# Side-chain swaps in a nanobody against peptide deformylase

The target is peptide deformylase from *Campylobacter jejuni* subsp. *jejuni* serotype O:2.

Target sequence: MVRKIITYPNPRLFLNSEIVNKFDTELHTLLDDMYETMIASNGVGLAAIQVDIPLRVLLVNIFDENDEQKKEDLLEIINPEIIPLDEEMITCTEGCLSVPDFFEEVKRYNHILLKYQDRFGEFKELEAKGFLAVAIQHENDHLNGHLFIEKISFAKRQKFDKEFKKKKKNHKKEK

Starting nanobody, numbered sequentially rather than by an antibody scheme: EVQLVESGGGLVQAGGSLRLSCVASGITRPLQIMAWYRQPPGNERDWVATIFFKNTYYADSVKGRFTVSRDNAKNTLYLQMNSLEPEDTATYYCWDFYDQIWGQGTLVTVSS

The two are predicted to dock like this:
């Protein structure tokens, strides 16, 4: 089932998500719905809080070298812990389903170790680099109540705020 | 060895069009995650458009006027710029995610 994505400035986006203790049918339904929601929205990542469920659950499904987003490449990531493996940073122009129509430069660690649990509660580790590392860090920030617009320059944040205020004003006029 | 070289900038009257090119030399992989940015005089660099695999994304200020595209056979990223306004005056840069490199920039000046 496709679920509604909540968007900025919805205050629920800033909640600190809770640890998953039950690896049950309800969790599996959430994961399956999140996958359908992510694909329907042309996303490569989604956190449960973006569908208004404050659990430490996220999905990442990036494109491969053939421009294919295959389900067998889907990562279902529960209770993640991210450990930078070195100090190397990379810059990505990031966007977010919860902050529509806005993209900006964000710096992230290029090389991480991800510790997590799968849908059955089994412990897993993944060494990630490049865009996969960027995507995992982006989604993990959602679990801590943070949006990527918190990591952009002051000048860019002021521009975002001005453009958002203008867009909100225009939307109200059309009603 | 890897370089991005922009071209196609110049002086154009408001309402005109330009097509920018970014040639990616030394890259043998497909061009999958690339972007156009612009830096207006005396300002920070602003995002303009992104190609992300099959998908394209645009800043609100250029949506409907600019089109990003690529030709992998020519290792080239394009920015078609229509209905240009004086506010579009900037140095335009292309950027590649995988190699983390910028081009040298090409100046676009839109006169009123």
């Amino acid at each position: 089932m496709v679920r509604k994505i909540i968007t900025y400035p919805n205050p629920r986006l800033f909640l600190n998500s809770e640890i998953v203790n039950k690896f049950d049918t309800e969790l599996h339904t959430l994961l399956d719905d999140m996958y359908e929601t992510m694909i329907a929205s042309n996303g490569v990542g989604l956190a449960a809080i973006q569908v208004d469920i404050p659990l430490r659950v996220l999905l990442v499904n990036i494109f491969d070298e053939n421009d294919e987003q295959k389900k067998e490449d889907l990562l279902e990531i529960i209770n993640p812990e991210i450990i930078p493996l070195d100090e190397e940073m990379i810059t990505c122009t990031e966007g977010c389903l919860s902050v529509p129509d806005f993209f900006e430069e964000v710096k992230r660690y290029n090389h991480i170790l991800l510790k997590y649990q799968d849908r059955f509660g089994e412990f897993k580790e993944l060494e990630a680099k490049g865009f996969l590392a960027v995507a995992i860090q982006h989604e993990n920030d959602h679990l801590n109540g943070h949006l990527f617009i918190e990591k952009i320059s002051f000048a860019k944040r002021q521009k975002f705020d001005k453009e958002f205020k203008k867009k909100k004003k225009n939307h109200k006029k059309e009603k | 060895e890897v370089q991005l070289v922009e071209s196609g900038g110049g002086l154009v009257q408001a309402g005109g069009s330009l097509r920018l090119s970014c040639v990616a030399s030394g890259i043998t992989r497909p061009l999958q995650i690339m972007a156009w940015y612009r830096q207006p005089p005396g300002n920070e660099r602003d995002w303009v458009a992104t190609i992300f695999f099959k998908n394209t994304y645009y800043a609100d200020s250029v949506k409907g006027r600019f089109t990003v595209s690529r030709d992998n056979a020519k290792n080239t990223l394009y920015l078609q710029m229509n209905s240009l306004e004086p506010e579009d005056t900037a140095t335009y840069y292309c950027w590649d995610f995988y190699d983390q490199i910028w081009g040298q920039g090409t100046l676009v000046t839109v006169s009123s």

Nothing here is measured: the structures and effects on binding are a prediction model's estimates, presumably sensible ones.

## 1. K54→Q

In the starting nanobody, which serves as the template, K54 of CDR2 grazes target D67. Swapping it for glutamine is predicted to be very harmful. No reliable pose emerges, but losing a positive charge beside an acidic target loop may matter more than the faint contact suggests.

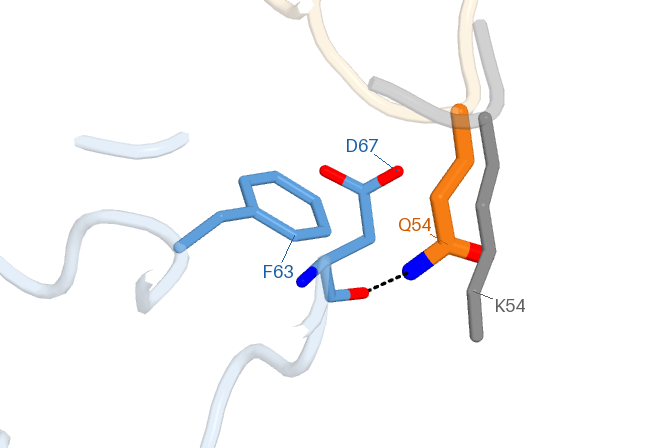
K54→Q near target F63 and D67, with the old side chain gray, the new one orange and target residues blue. Here and below, any dashes link polar atoms that lie close in one sampled model; the discussion ignores those that don't recur across predictions.

## 2. K54→N + W95→L + F97→L

Besides K54 near target D67, this design changes two CDR3 aromatics. W95 rests on target T91, while F97 nestles among target I90, T91, C92, G130, F131 and V134. The combination is predicted to do great harm, and its placement is uncertain. Lost charge and reduced nonpolar surface could both contribute.

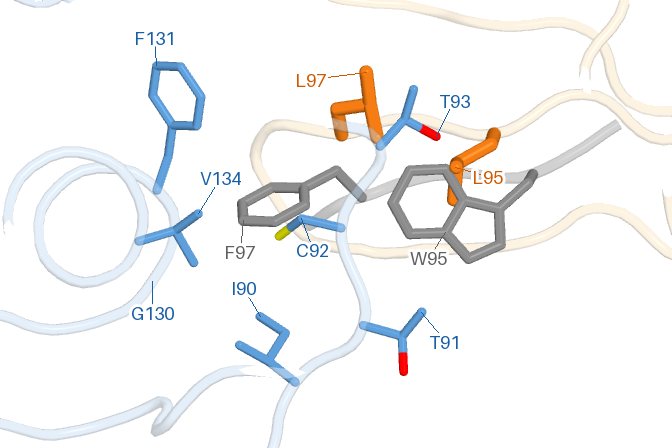
W95→L + F97→L with target I90 to T93, G130, F131 and V134.

## 3. F53→H + Y57→W + W95→T

In CDR2, F53 lies against target F63 and D67, and Y57 against target F103; W95 meets target T91. Together the swaps are predicted to be very harmful. Without a trustworthy pose, poorer packing by the smaller residues cannot be told apart from crowding by tryptophan.

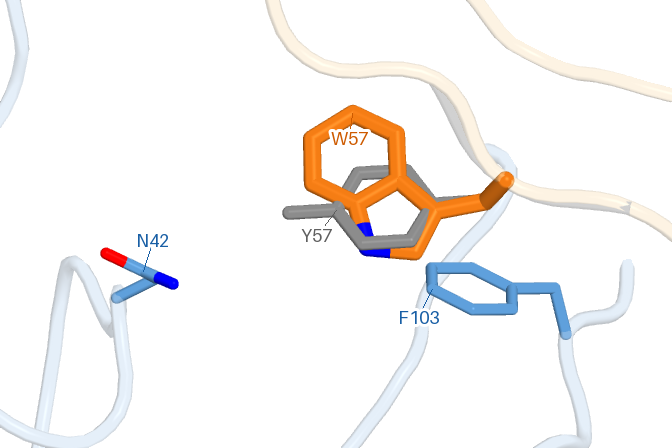
Y57→W, laid onto the template's pose, near target N42 and F103.

## 4. D99→E

D99 in CDR3 has no lasting contact with the target. Lengthening it is predicted to be harmless, though no gain, so the template keeps aspartate. Glutamate also finds no steady partner and preserves the charge, which probably explains the indifference.

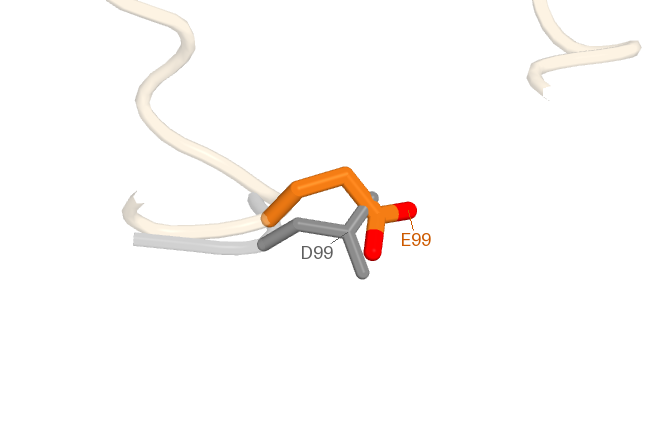
D99→E, with no target residue close enough to draw.

## 5. Q100→L

Q100 in CDR3 leans on target I90 and hydrogen-bonds to the backbone of target T91. The prediction for leucine is severe harm, with no dependable pose. Leucine could suit a nonpolar neighbor, but its side chain cannot hydrogen-bond, so the amide is the likely loss.

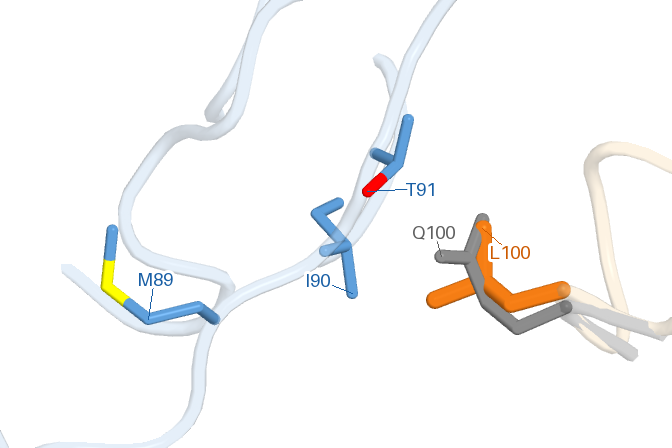
Q100→L, laid onto the template's pose, beside target M89, I90 and T91.

## 6. Q32→K + T50→Q + N55→E

Q32 in CDR1 lies along target E65, hydrogen-bonding to its backbone and to target D67. In CDR2, T50 brushes target T93, and N55 skims target N42 and F63. This design is predicted to be very harmful and cannot be placed reliably. Lysine might seem suited to an acidic loop, but its effect is inseparable from the added bulk at 50 and negative charge at 55.

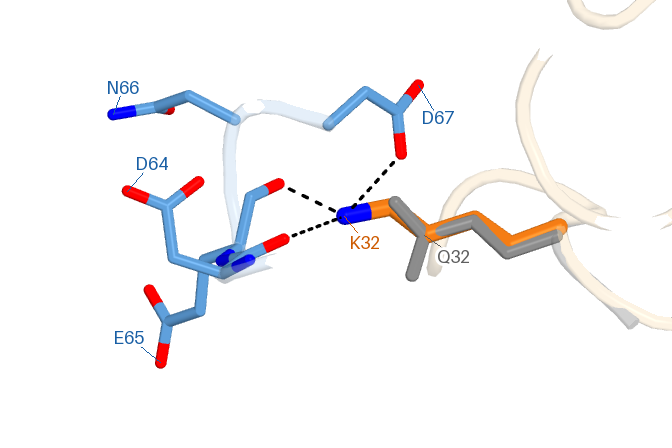
Q32→K beside target D64, E65, N66 and D67.

## 7. F97→D

Binder F97 occupies the largely nonpolar patch around target I90, F131 and V134. Aspartate here is predicted to be highly harmful. Its contacts are unresolved, but it presumably gives up the ring's packing and brings a charge that is costly to bury.

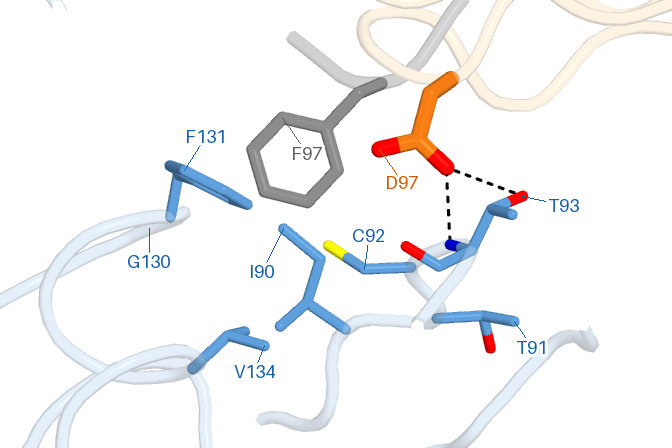
F97→D among target I90 to T93, G130, F131 and V134.

## 8. F53→D

The ring of binder F53 contacts target F63 and D67. Great harm is predicted from replacing it with aspartate, and no convincing pose remains. The swap probably both removes aromatic packing and sets a negative charge against target D67.

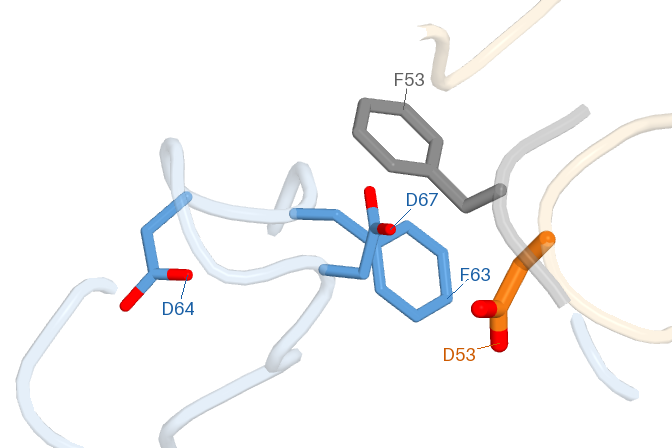
F53→D near target F63, D64 and D67.

## 9. N55→R

Binder N55 makes only glancing contact with target N42 and F63. Arginine is predicted to be harmless but no better, and is not adopted. It settles against both residues and hydrogen-bonds to the backbone of target N42. The cost of ordering a long, flexible side chain may cancel these gains.

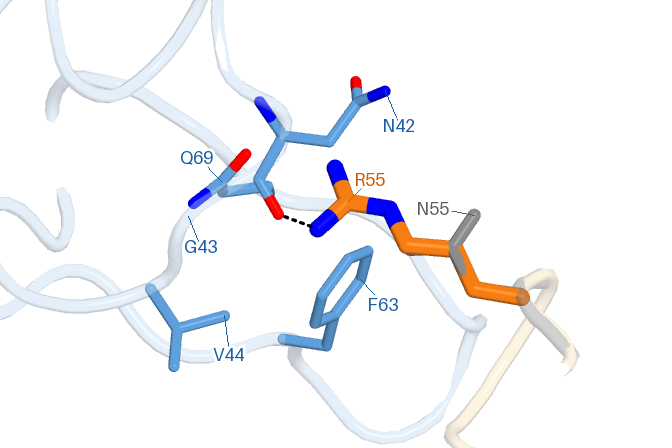
N55→R with target N42, G43, V44, F63 and Q69.

## 10. Q32→E

This swap keeps the shape of binder Q32, the hydrogen-bond partner of target D67 and the E65 backbone. It is predicted to be very harmful, leaving the pose in doubt. The likely reason is that glutamate lacks the amide's donor group and is repelled by the acidic loop.

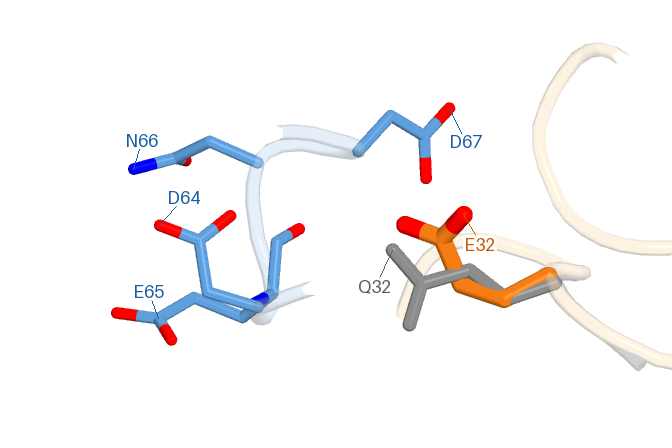
Q32→E, laid onto the template's pose, beside target D64 to D67.

## 11. I33→Y + T50→S + Y57→F

I33 in CDR1 touches target F131, T50 just reaches target T93, and Y57 rests on target F103. The set is predicted to be harmful, though less so than the earlier losses. No firm pose shows why; crowding by tyrosine at 33 is one possibility, but no swap is tested alone.

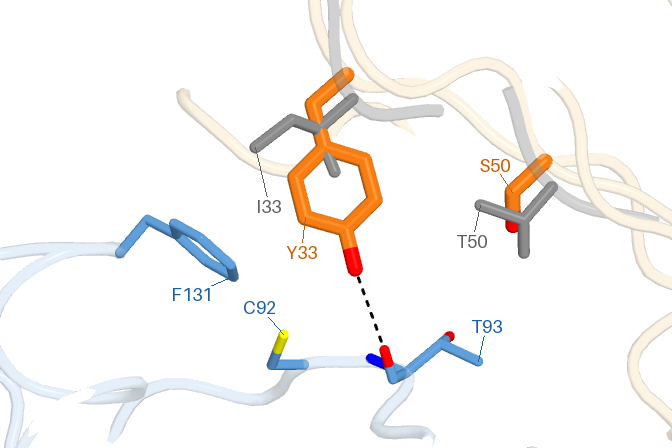
I33→Y + T50→S near target C92, T93 and F131.

## 12. F53→H + F97→Y + Q100→M

In the template, F53 meets target F63 and D67, F97 covers the patch around target F131, and Q100 bonds to the backbone of target T91. Changing all three is predicted to be very harmful. The pose is unreliable, but two rings become more polar and an amide disappears, any of which could be responsible.

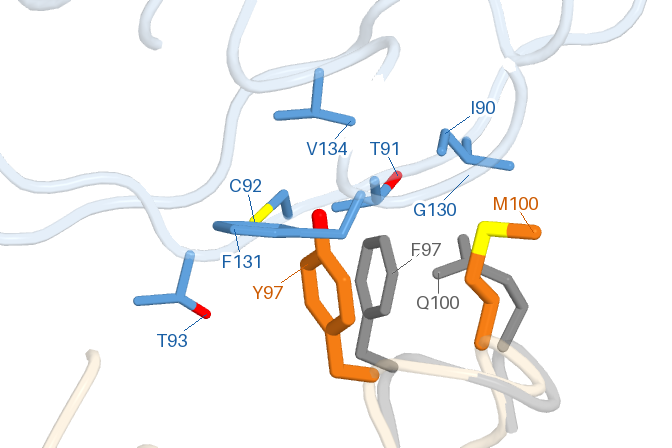
F97→Y + Q100→M, laid onto the template's pose, with target I90 to T93, G130, F131 and V134.

## 13. F97→L

One swap from design 2 now appears alone, replacing the ring that lies among target I90, C92, F131 and V134. Even by itself it is predicted to be very harmful, with no credible pose. Since leucine and aspartate both fare badly, the patch seems to need phenylalanine's size and flatness as well as its nonpolar character.

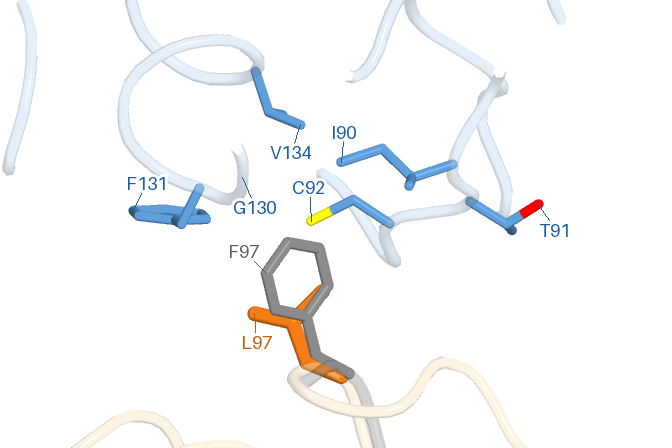
F97→L, laid onto the template's pose, among target I90 to C92, G130, F131 and V134.

## 14. F52→Y

The template is still the starting nanobody, whose CDR2 residue F52 contacts target V44, F63 and F131. Adding a hydroxyl is predicted to be helpful, and this design becomes the template.

Y52 stays on target F131, trades V44 and F63 for F103, and hydrogen-bonds to the backbone of target T93. Elsewhere, binder W47 gains target F102, binder F53 gains target F131, and binder N55 bonds to the backbone of target N42, while binder E44 loses its bond to target S153. The benefit may come from this wider resettling as much as from the hydroxyl's bond.

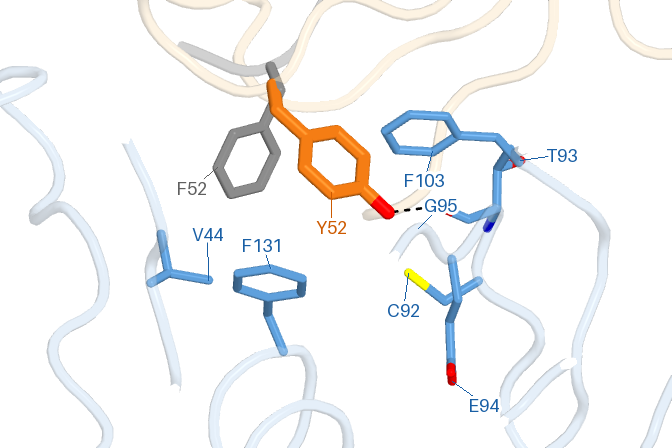
F52→Y with target V44, C92 to G95, F103 and F131.

## 15. Y52→L + T56→E + Y98→F

Binder Y52 bonds to the backbone of target T93 and touches target F103 and F131. Neither T56 in CDR2 nor Y98 in CDR3 has a steady target partner. The trio is predicted to be helpful, and all three swaps are kept.

L52 touches only target F131, E56 and F98 remain without stable contacts, and binder W95 loses a contact with target C92. These contacts do not explain the gain, and no single swap can claim it. The tyrosine's hydrogen bond appears dispensable, at least in this combination.

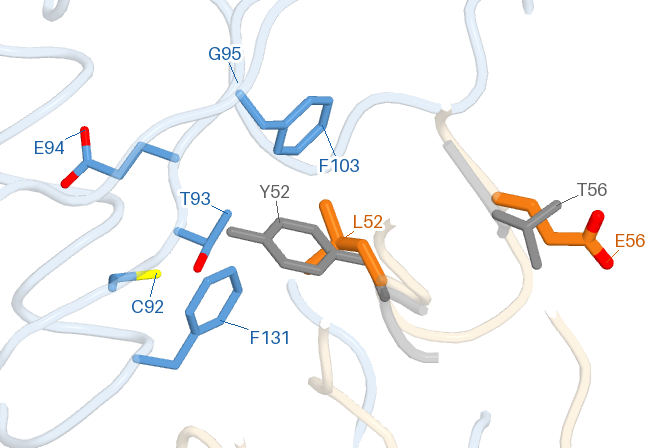
Y52→L + T56→E with target C92 to G95, F103 and F131.

## The resulting nanobody

Design 15 is the best overall, differing from the start by F52→L + T56→E + Y98→F. It is predicted to be far better than the starting nanobody, with moderate confidence in the modelled interface.

Final sequence: EVQLVESGGGLVQAGGSLRLSCVASGITRPLQIMAWYRQPPGNERDWVATILFKNEYYADSVKGRFTVSRDNAKNTLYLQMNSLEPEDTATYYCWDFFDQIWGQGTLVTVSS

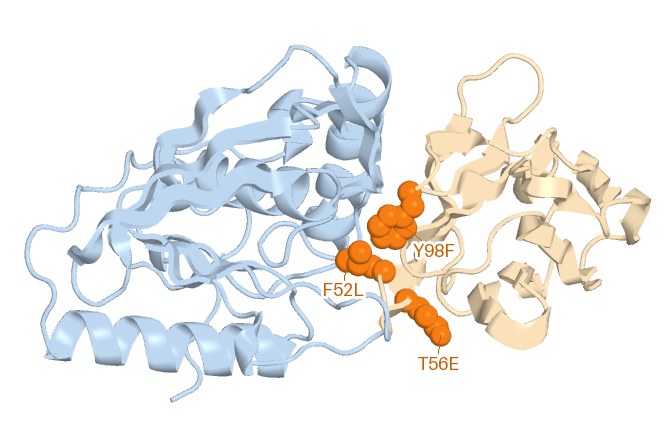
The final complex, with the target pale blue, the binder pale orange and side chains that differ from the start as orange spheres.

## What this target wants

The predictions favor a nonpolar cluster around target F131, supplied by binder I33, L52, F53 and F97. Phenylalanine is preferred among the residues tried at 53 and 97. Position 52 is more adaptable, accepting tyrosine or, alongside two other swaps, leucine.

Around this cluster, they favor glutamines that can hydrogen-bond to the target backbone: Q32 at the acidic loop from D64 to D67, and Q100 at target T91. Lysine is preferred to glutamine at binder position 54, beside the same loop.

The modelled framework also contributes, although no swap tests it. Binder Y37, W47 and W102 cover target T93, F102, F103 and E105, while binder D46, D60, K63 and R70 form salt bridges with target K156, K167, D101 and D67, respectively.

The predictions argue against acidic side chains at binder positions 32, 53 and 97, against leucine at 97 or 100, and against removing the charge at 54. Extra contacts alone, as with arginine at 55, need not improve predicted binding.